# A nanobody against sporulation protein Cse60

The target is sporulation protein Cse60 from a Marinimicrobia bacterium.

Target sequence: MKKIKILRVKEINKMKVKVFEIVKTGLKPLSQEMEATIQSWLDDNNNIEILTTSQSQHLRENTVFVTVMYNIKSNENEEE

Starting nanobody, numbered sequentially along the chain: EVQLVESGGGQVETGGSLRLSCQASGSTSSIFDVAWFRQRPGKEREFVATIEAKDGSPTYGSSVKGRFTISRDNAKSTVYLQMNSLKPEDTAVYYCYALYRGGSSWGQGTQVTVSS

A model of the two together, with the target as the first chain:
Amino acid sequence: MKKIKILRVKEINKMKVKVFEIVKTGLKPLSQEMEATIQSWLDDNNNIEILTTSQSQHLRENTVFVTVMYNIKSNENEEE
Amino acid sequence: EVQLVESGGGQVETGGSLRLSCQASGSTSSIFDVAWFRQRPGKEREFVATIEAKDGSPTYGSSVKGRFTISRDNAKSTVYLQMNSLKPEDTAVYYCYALYRGGSSWGQGTQVTVSS
Repeated sequence: MKKIKILRVKEINKMKVKVFEIVKTGLKPLSQEMEATIQSWLDDNNNIEILTTSQSQHLRENTVFVTVMYNIKSNENEEE
Repeated sequence: EVQLVESGGGQVETGGSLRLSCQASGSTSSIFDVAWFRQRPGKEREFVATIEAKDGSPTYGSSVKGRFTISRDNAKSTVYLQMNSLKPEDTAVYYCYALYRGGSSWGQGTQVTVSS
């Protein structure tokens, strides 16, 4: 079976980045706003493998950035 | 994705009124909240007002409460900021911001200038 080798080559070129920018508005706790948008993204992108995440803040602007590095899951490229 | 376009900025004298519009396009049904921020000359961007898309609940920054009103027209996918009793301190670029499923967006901003 040669498809495993082909998939490994394609996976090297598939790393993706998603950046969330969430600004505190005072309407809801910032954690609820973060969860709503990030979780809905995960629900809409359920064929991904999360590689790493990072978070940074711009305190004066009340802004949080969440960066997600991910791949498209290879399971569905493996002919199941 | 949601795109936002602000309009309605301009010059007005102290005590005057303006209404800003923020028109949303794209996946507008996915919007959780829409907010207005402003950036005054030499200052960082600051919160002005927000409205929850589902029930229309508003929240205001302390410097504008009682003078500004945020509202929506869902049929036009538009959020408004009615600005009354304007002061020179309200001079700023006003930005619309939306939080939605899987992301957030800013508009390009609209200039408001209040002369004495």

All structures and binding changes here are computed rather than measured, and come from a model's assessment of each mutant's interface.

## CDR1 and the target helix

The first mutant is Phe32→Glu. In the template, here the starting nanobody, Phe32 rests against Ala36 on the target's helix. The mutant is predicted to bind far worse, and the model cannot place it reliably. A charged group is probably a poor partner for alanine's methyl, especially near the target's acidic Glu33.

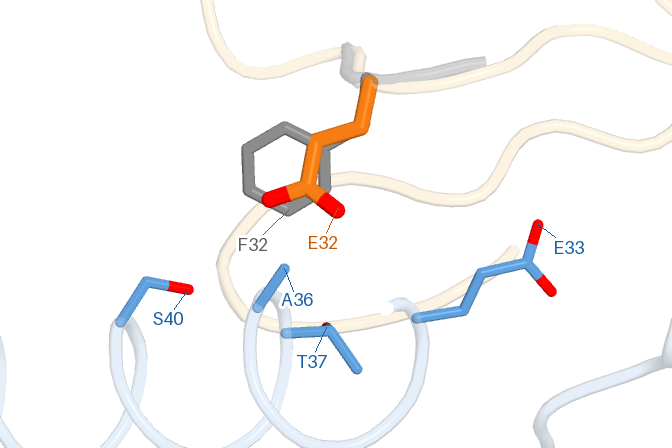
Phe32→Glu laid onto the template's pose near target Glu33, Ala36, Thr37 and Ser40, with the old side chain gray, the new one orange and target residues blue. In every panel, a dashed line is a polar contact in that particular model; some don't hold up in repeat predictions, and the text doesn't count them.

Asp33→Phe replaces a binder residue that touches target Leu27 and lies close to the like charge of target Glu33. The computed effect is a large loss of affinity, with no dependable binding mode. Although the replacement removes a repulsion, the ring may be too bulky or too nonpolar for a spot bordered by charges.

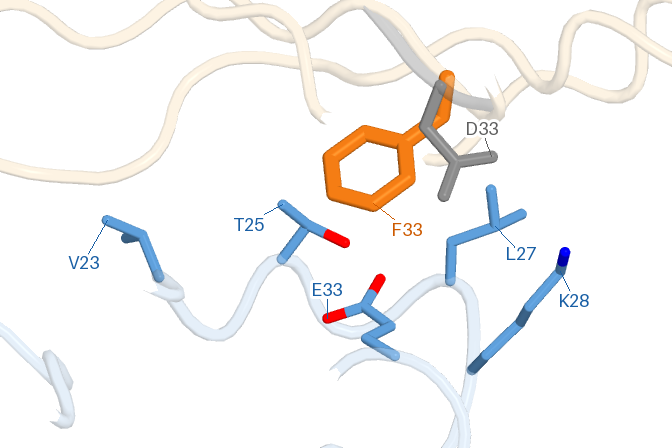
Asp33→Phe laid onto the template's pose, with target Val23, Thr25, Leu27, Lys28 and Glu33.

Under Phe32→Gln, which exchanges the ring on target Ala36 for a neutral amide, predicted affinity goes down. The glutamine loses that contact and only grazes target Thr37. Since an uncharged replacement also costs affinity, the hydrophobic contact itself seems to matter.

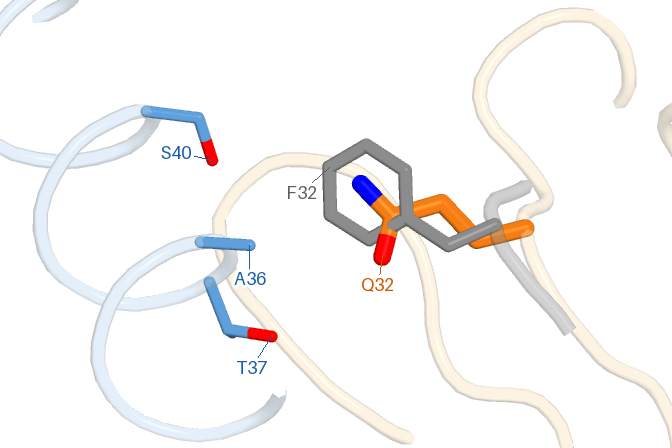
Phe32→Gln beside target Ala36, Thr37 and Ser40.

Phe32→Tyr keeps the ring that meets target Ala36 and adds a hydroxyl. This mutant is expected to bind much more weakly and has no trustworthy docked structure. All three replacements add polarity, which suggests a preference for a nonpolar group, though the contacts do not explain why a hydroxyl costs so much.

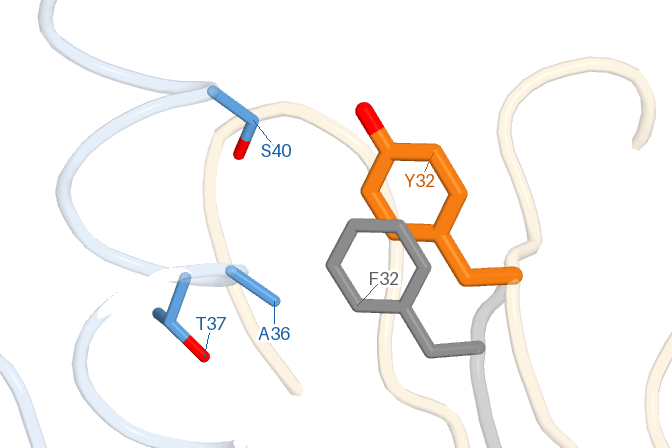
Phe32→Tyr beside target Ala36, Thr37 and Ser40.

## CDR3 along the target strand and helix

Tyr97→Arg alters a CDR3 residue that lies against target Val23 and hydrogen bonds to the backbone of target Glu21 and Val23. The model treats it as strongly affinity-reducing and settles on no clear arrangement. Arginine can donate hydrogen bonds, but its flexible, charged chain is probably a poor substitute for a ring over valine.

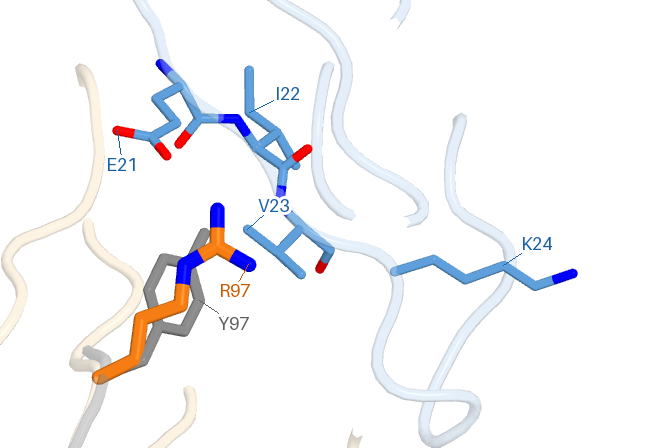
Tyr97→Arg laid onto the template's pose, with target Glu21, Ile22, Val23 and Lys24.

Gly102→Ser adds a side chain where the CDR3 backbone hydrogen bonds to target Lys18, Ser40 and the backbone of Thr37. Computed affinity falls steeply, and the docking becomes uncertain. Glycine allows a close approach and unusual backbone angles, either of which these bonds may require.

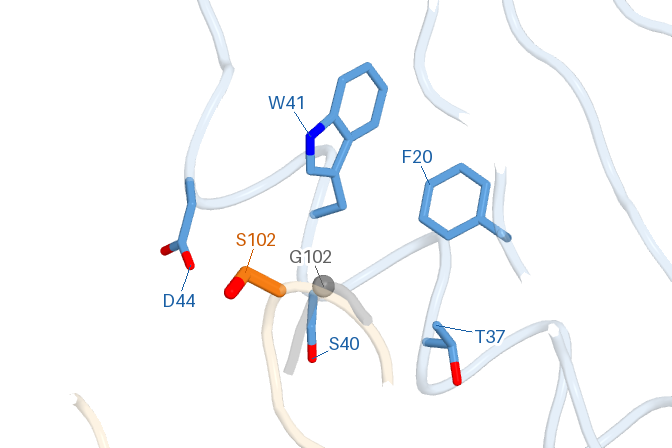
Gly102→Ser among target Phe20, Thr37, Ser40, Trp41 and Asp44.

## CDR2 at the margin

Pro58→Thr changes a CDR2 residue that has no consistent contact with the target. The mutant is predicted to bind better, and it becomes the template. Threonine makes no lasting contact either, so the gain is presumably indirect. Removing proline's constraint may let the neighboring backbone settle differently.

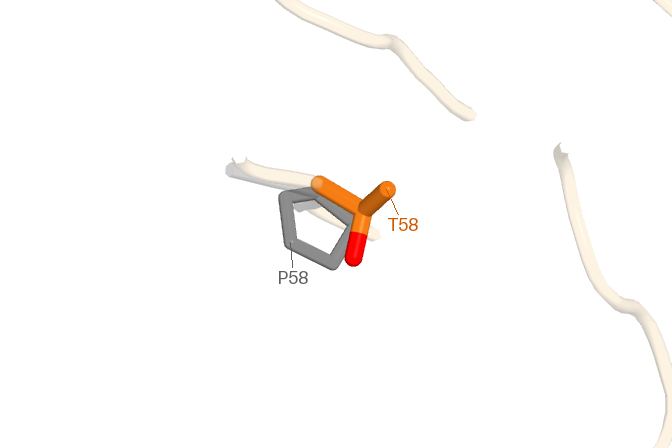
Pro58→Thr, with no target residue close enough to be drawn.

## The CDR3 contacts revisited

Tyr97→Phe deletes the hydroxyl from a residue that, in the Thr58 template, touches target Val23 and Thr25 and bonds to the backbone of Glu21 and Val23. The prediction is a large reduction in affinity, with no reliable placement. Because the ring is retained, the result points to the hydroxyl's bonds with the target strand as important.

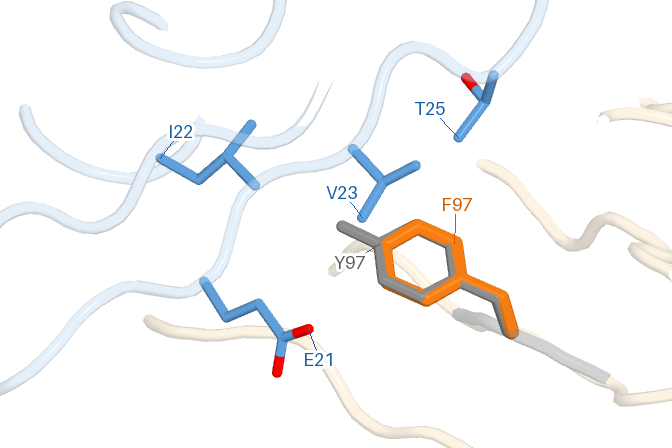
Tyr97→Phe laid onto the template's pose, with target Glu21, Ile22, Val23 and Thr25.

Gly102→Trp puts the largest side chain on the glycine that bonds to target Lys18, Thr37 and Ser40. Modelled affinity goes down. Tryptophan keeps the Lys18 bond, leans on target Trp41 and Asp44, and hydrogen bonds to Asp44, but loses the bonds to Thr37 and Ser40. Binder Phe32, Tyr100 and Arg101 pick up contacts with Thr37, while Tyr97 loses its bond to target Glu21. The new contacts may partly offset a disturbed loop, which would explain why tryptophan costs less than serine.

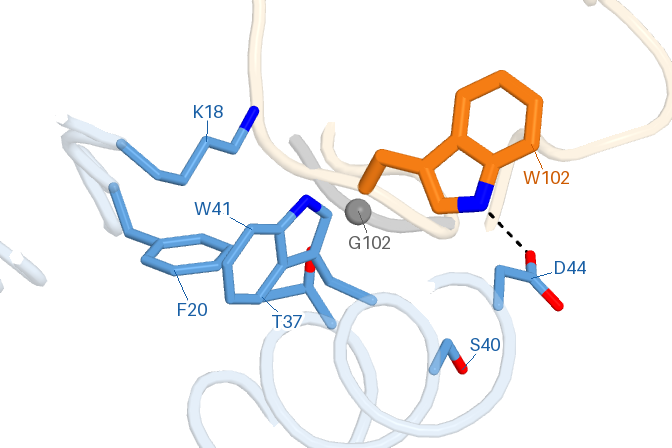
Gly102→Trp among target Lys18, Phe20, Thr37, Ser40, Trp41 and Asp44.

Tyr97→Gln offers an amide in place of the phenol that bonds to the target strand and covers Val23 and Thr25. The mutant is computed to bind far worse, and its position on the target is unresolved. Together with arginine and phenylalanine, this suggests that the site needs both the ring and the hydroxyl it holds in place.

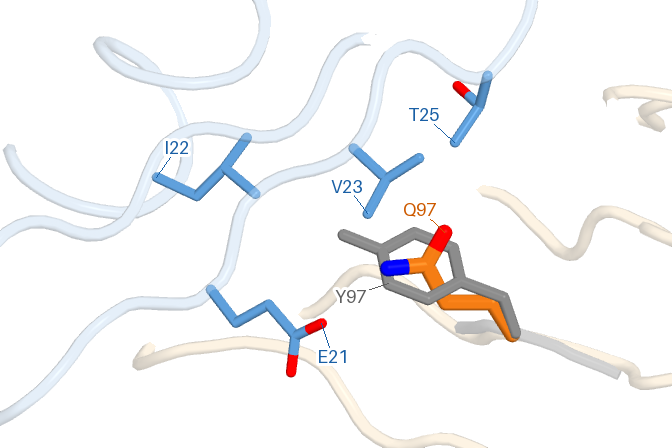
Tyr97→Gln laid onto the template's pose, with target Glu21, Ile22, Val23 and Thr25.

## Charged residues of CDR1 and CDR3

Asp33→Asn neutralizes a binder residue that, in the current template, forms a salt bridge with target Lys28 while sitting near target Glu33. The replacement is predicted to enhance affinity and is carried forward alongside Thr58. Asparagine gives up the salt bridge and hydrogen bonds to Glu33, while binder Thr50 loses a bond to the backbone of target Thr25. Turning a repulsion into a hydrogen bond apparently outweighs both losses. Unlike phenylalanine, asparagine removes the charge while staying small and polar.

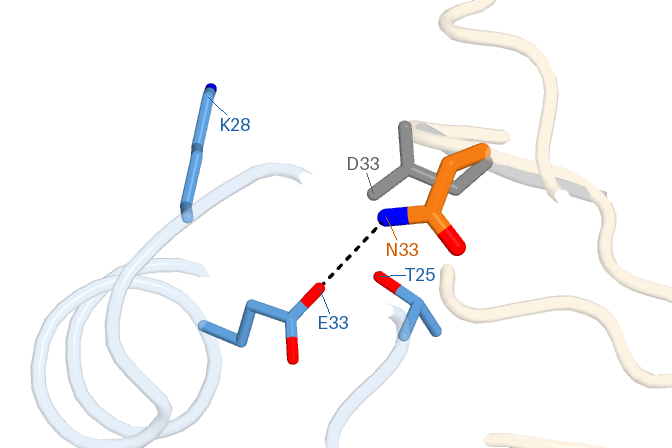
Asp33→Asn near target Thr25, Lys28 and Glu33.

Arg101→His shortens a CDR3 side chain that lies against target Ser40 and forms a salt bridge with target Asp44. Expected affinity drops. Histidine touches both residues and hydrogen bonds to Asp44 and the Ser40 backbone, while binder Thr59 loses contact with target Gly26. A mostly neutral imidazole probably cannot make up for the lost charge pair.

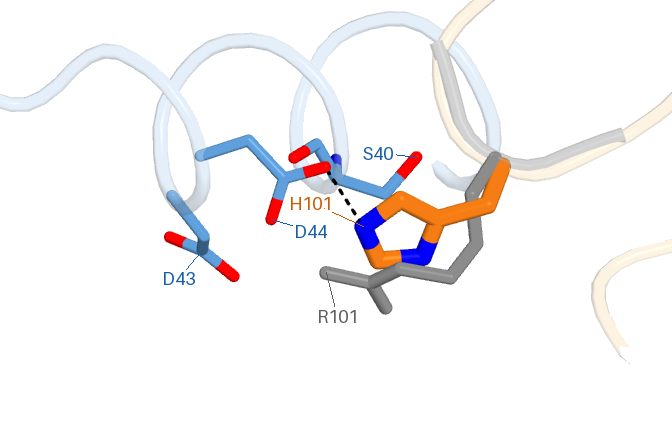
Arg101→His beside target Ser40, Asp43 and Asp44.

## CDR2 and the target loop

Thr58→Ser removes a methyl from a binder residue that now just brushes target Leu27. The mutant is predicted to bind about as well, and the template keeps threonine. Serine brushes Leu27 too, although binder Thr59 comes away from target Gly26 and Tyr97 from target Thr25. The methyl seems to contribute little.

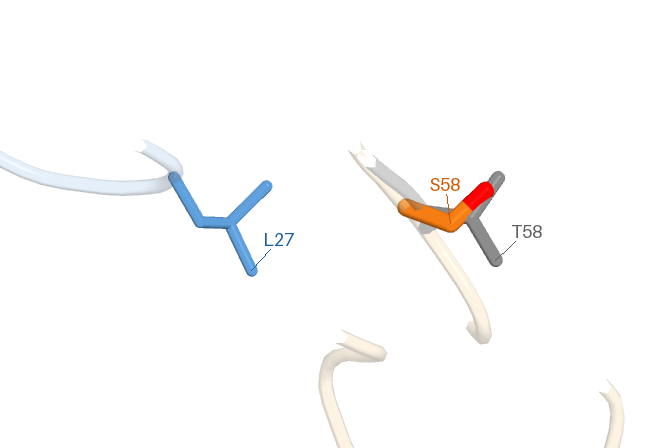
Thr58→Ser beside target Leu27.

Thr58→Met tries a longer, nonpolar side chain at the same glancing contact with target Leu27. In the model this change is roughly affinity-neutral, and it is not adopted. Methionine also only skims Leu27, and binder Thr59 again leaves target Gly26. With three different side chains performing alike, the earlier gain more likely comes from removing proline.

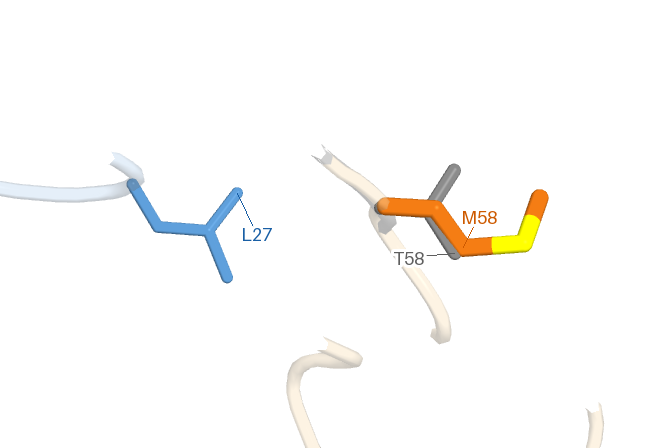
Thr58→Met beside target Leu27.

Thr50→His places a ring where the binder's CDR2 nestles against target Thr25 and Leu27. Predicted affinity goes down sharply, and no convincing complex emerges. The imidazole may be too large for the space against this loop.

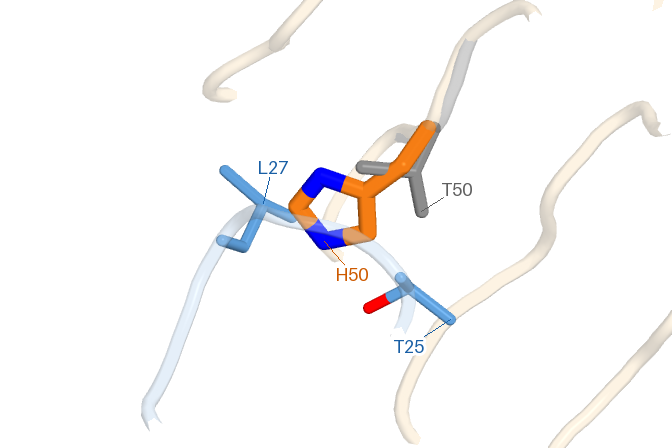
Thr50→His laid onto the template's pose, with target Thr25 and Leu27.

Thr50→Ile keeps threonine's branched shape at the contact with target Thr25 and Leu27 but makes it larger and nonpolar. This mutant is expected to bind far worse, again without a dependable placement. Both replacements add bulk and remove the hydroxyl, so either feature could be responsible.

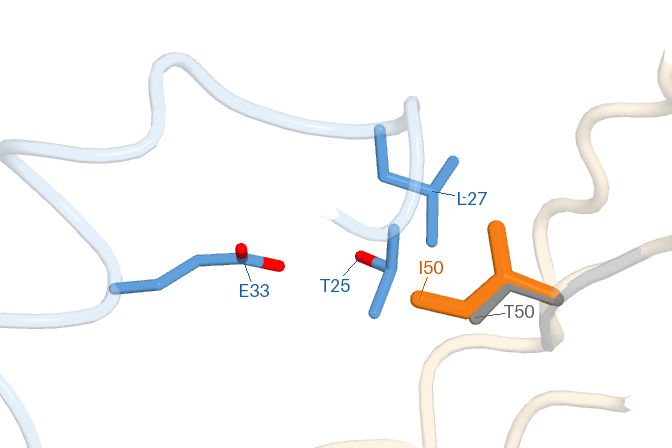
Thr50→Ile laid onto the template's pose, with target Thr25, Leu27 and Glu33.

## The CDR3 backbone at the helix

Tyr100→Asp changes a binder residue whose contact with the target is a backbone hydrogen bond to Thr37. It is modelled as a strongly affinity-reducing change. Aspartate is left only grazing Thr37, and binder Gly102 loses its bonds to Thr37 and Ser40. Binder Thr59 leaves target Gly26, while Phe32 gains contact with target Thr37 and Arg101 forms a backbone bond with target Trp41. The loop appears to shift, perhaps because tyrosine supports its shape or because the acidic helix disfavors another negative charge.

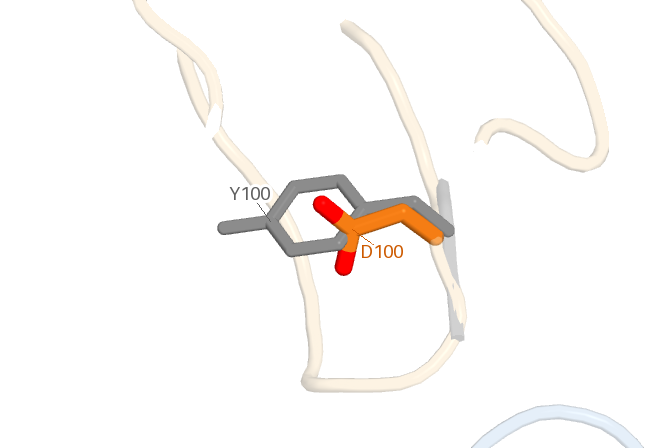
Tyr100→Asp, with no target residue close enough to be drawn.

## What the target wants

The best design is Pro58→Thr/Asp33→Asn. It is predicted to bind far better than the starting nanobody, with moderate confidence in the modelled interface.

Final sequence: EVQLVESGGGQVETGGSLRLSCQASGSTSSIFNVAWFRQRPGKEREFVATIEAKDGSTTYGSSVKGRFTISRDNAKSTVYLQMNSLKPEDTAVYYCYALYRGGSSWGQGTQVTVSS

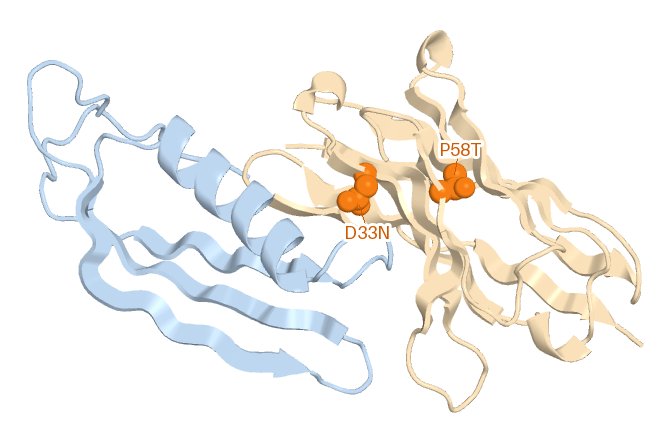
The whole final complex, with the target pale blue, the binder pale orange and the side chains that differ from the start as orange spheres.

The predictions favor keeping CDR3 intact. Binder Tyr97 supplies a ring against target Val23 and Thr25 and a hydroxyl for the strand backbone. Gly102 bonds through its backbone to target Lys18, Thr37 and Ser40, and does best without a side chain. Arg101 provides a positive charge for target Asp44, and Tyr100 is preferred over aspartate even though its bond comes from the backbone.

In the other loops, the model favors nonpolar Phe32 against target Ala36, a small neutral hydrogen-bond donor at binder position 33 facing target Glu33, and compact Thr50 against target Thr25 and Leu27. Binder position 58 accepts threonine, serine or methionine about equally. Binder Leu99, Ser104, Trp106 and framework residues such as Phe37 and Phe47 also contact the target, but their preferences are untested.

The predictions argue against polarity at binder position 32, a negative charge or a bulky ring at 33, added bulk at 50, proline at 58, and replacements that disturb the CDR3 hydrogen bonds, even when they bring new contacts of their own.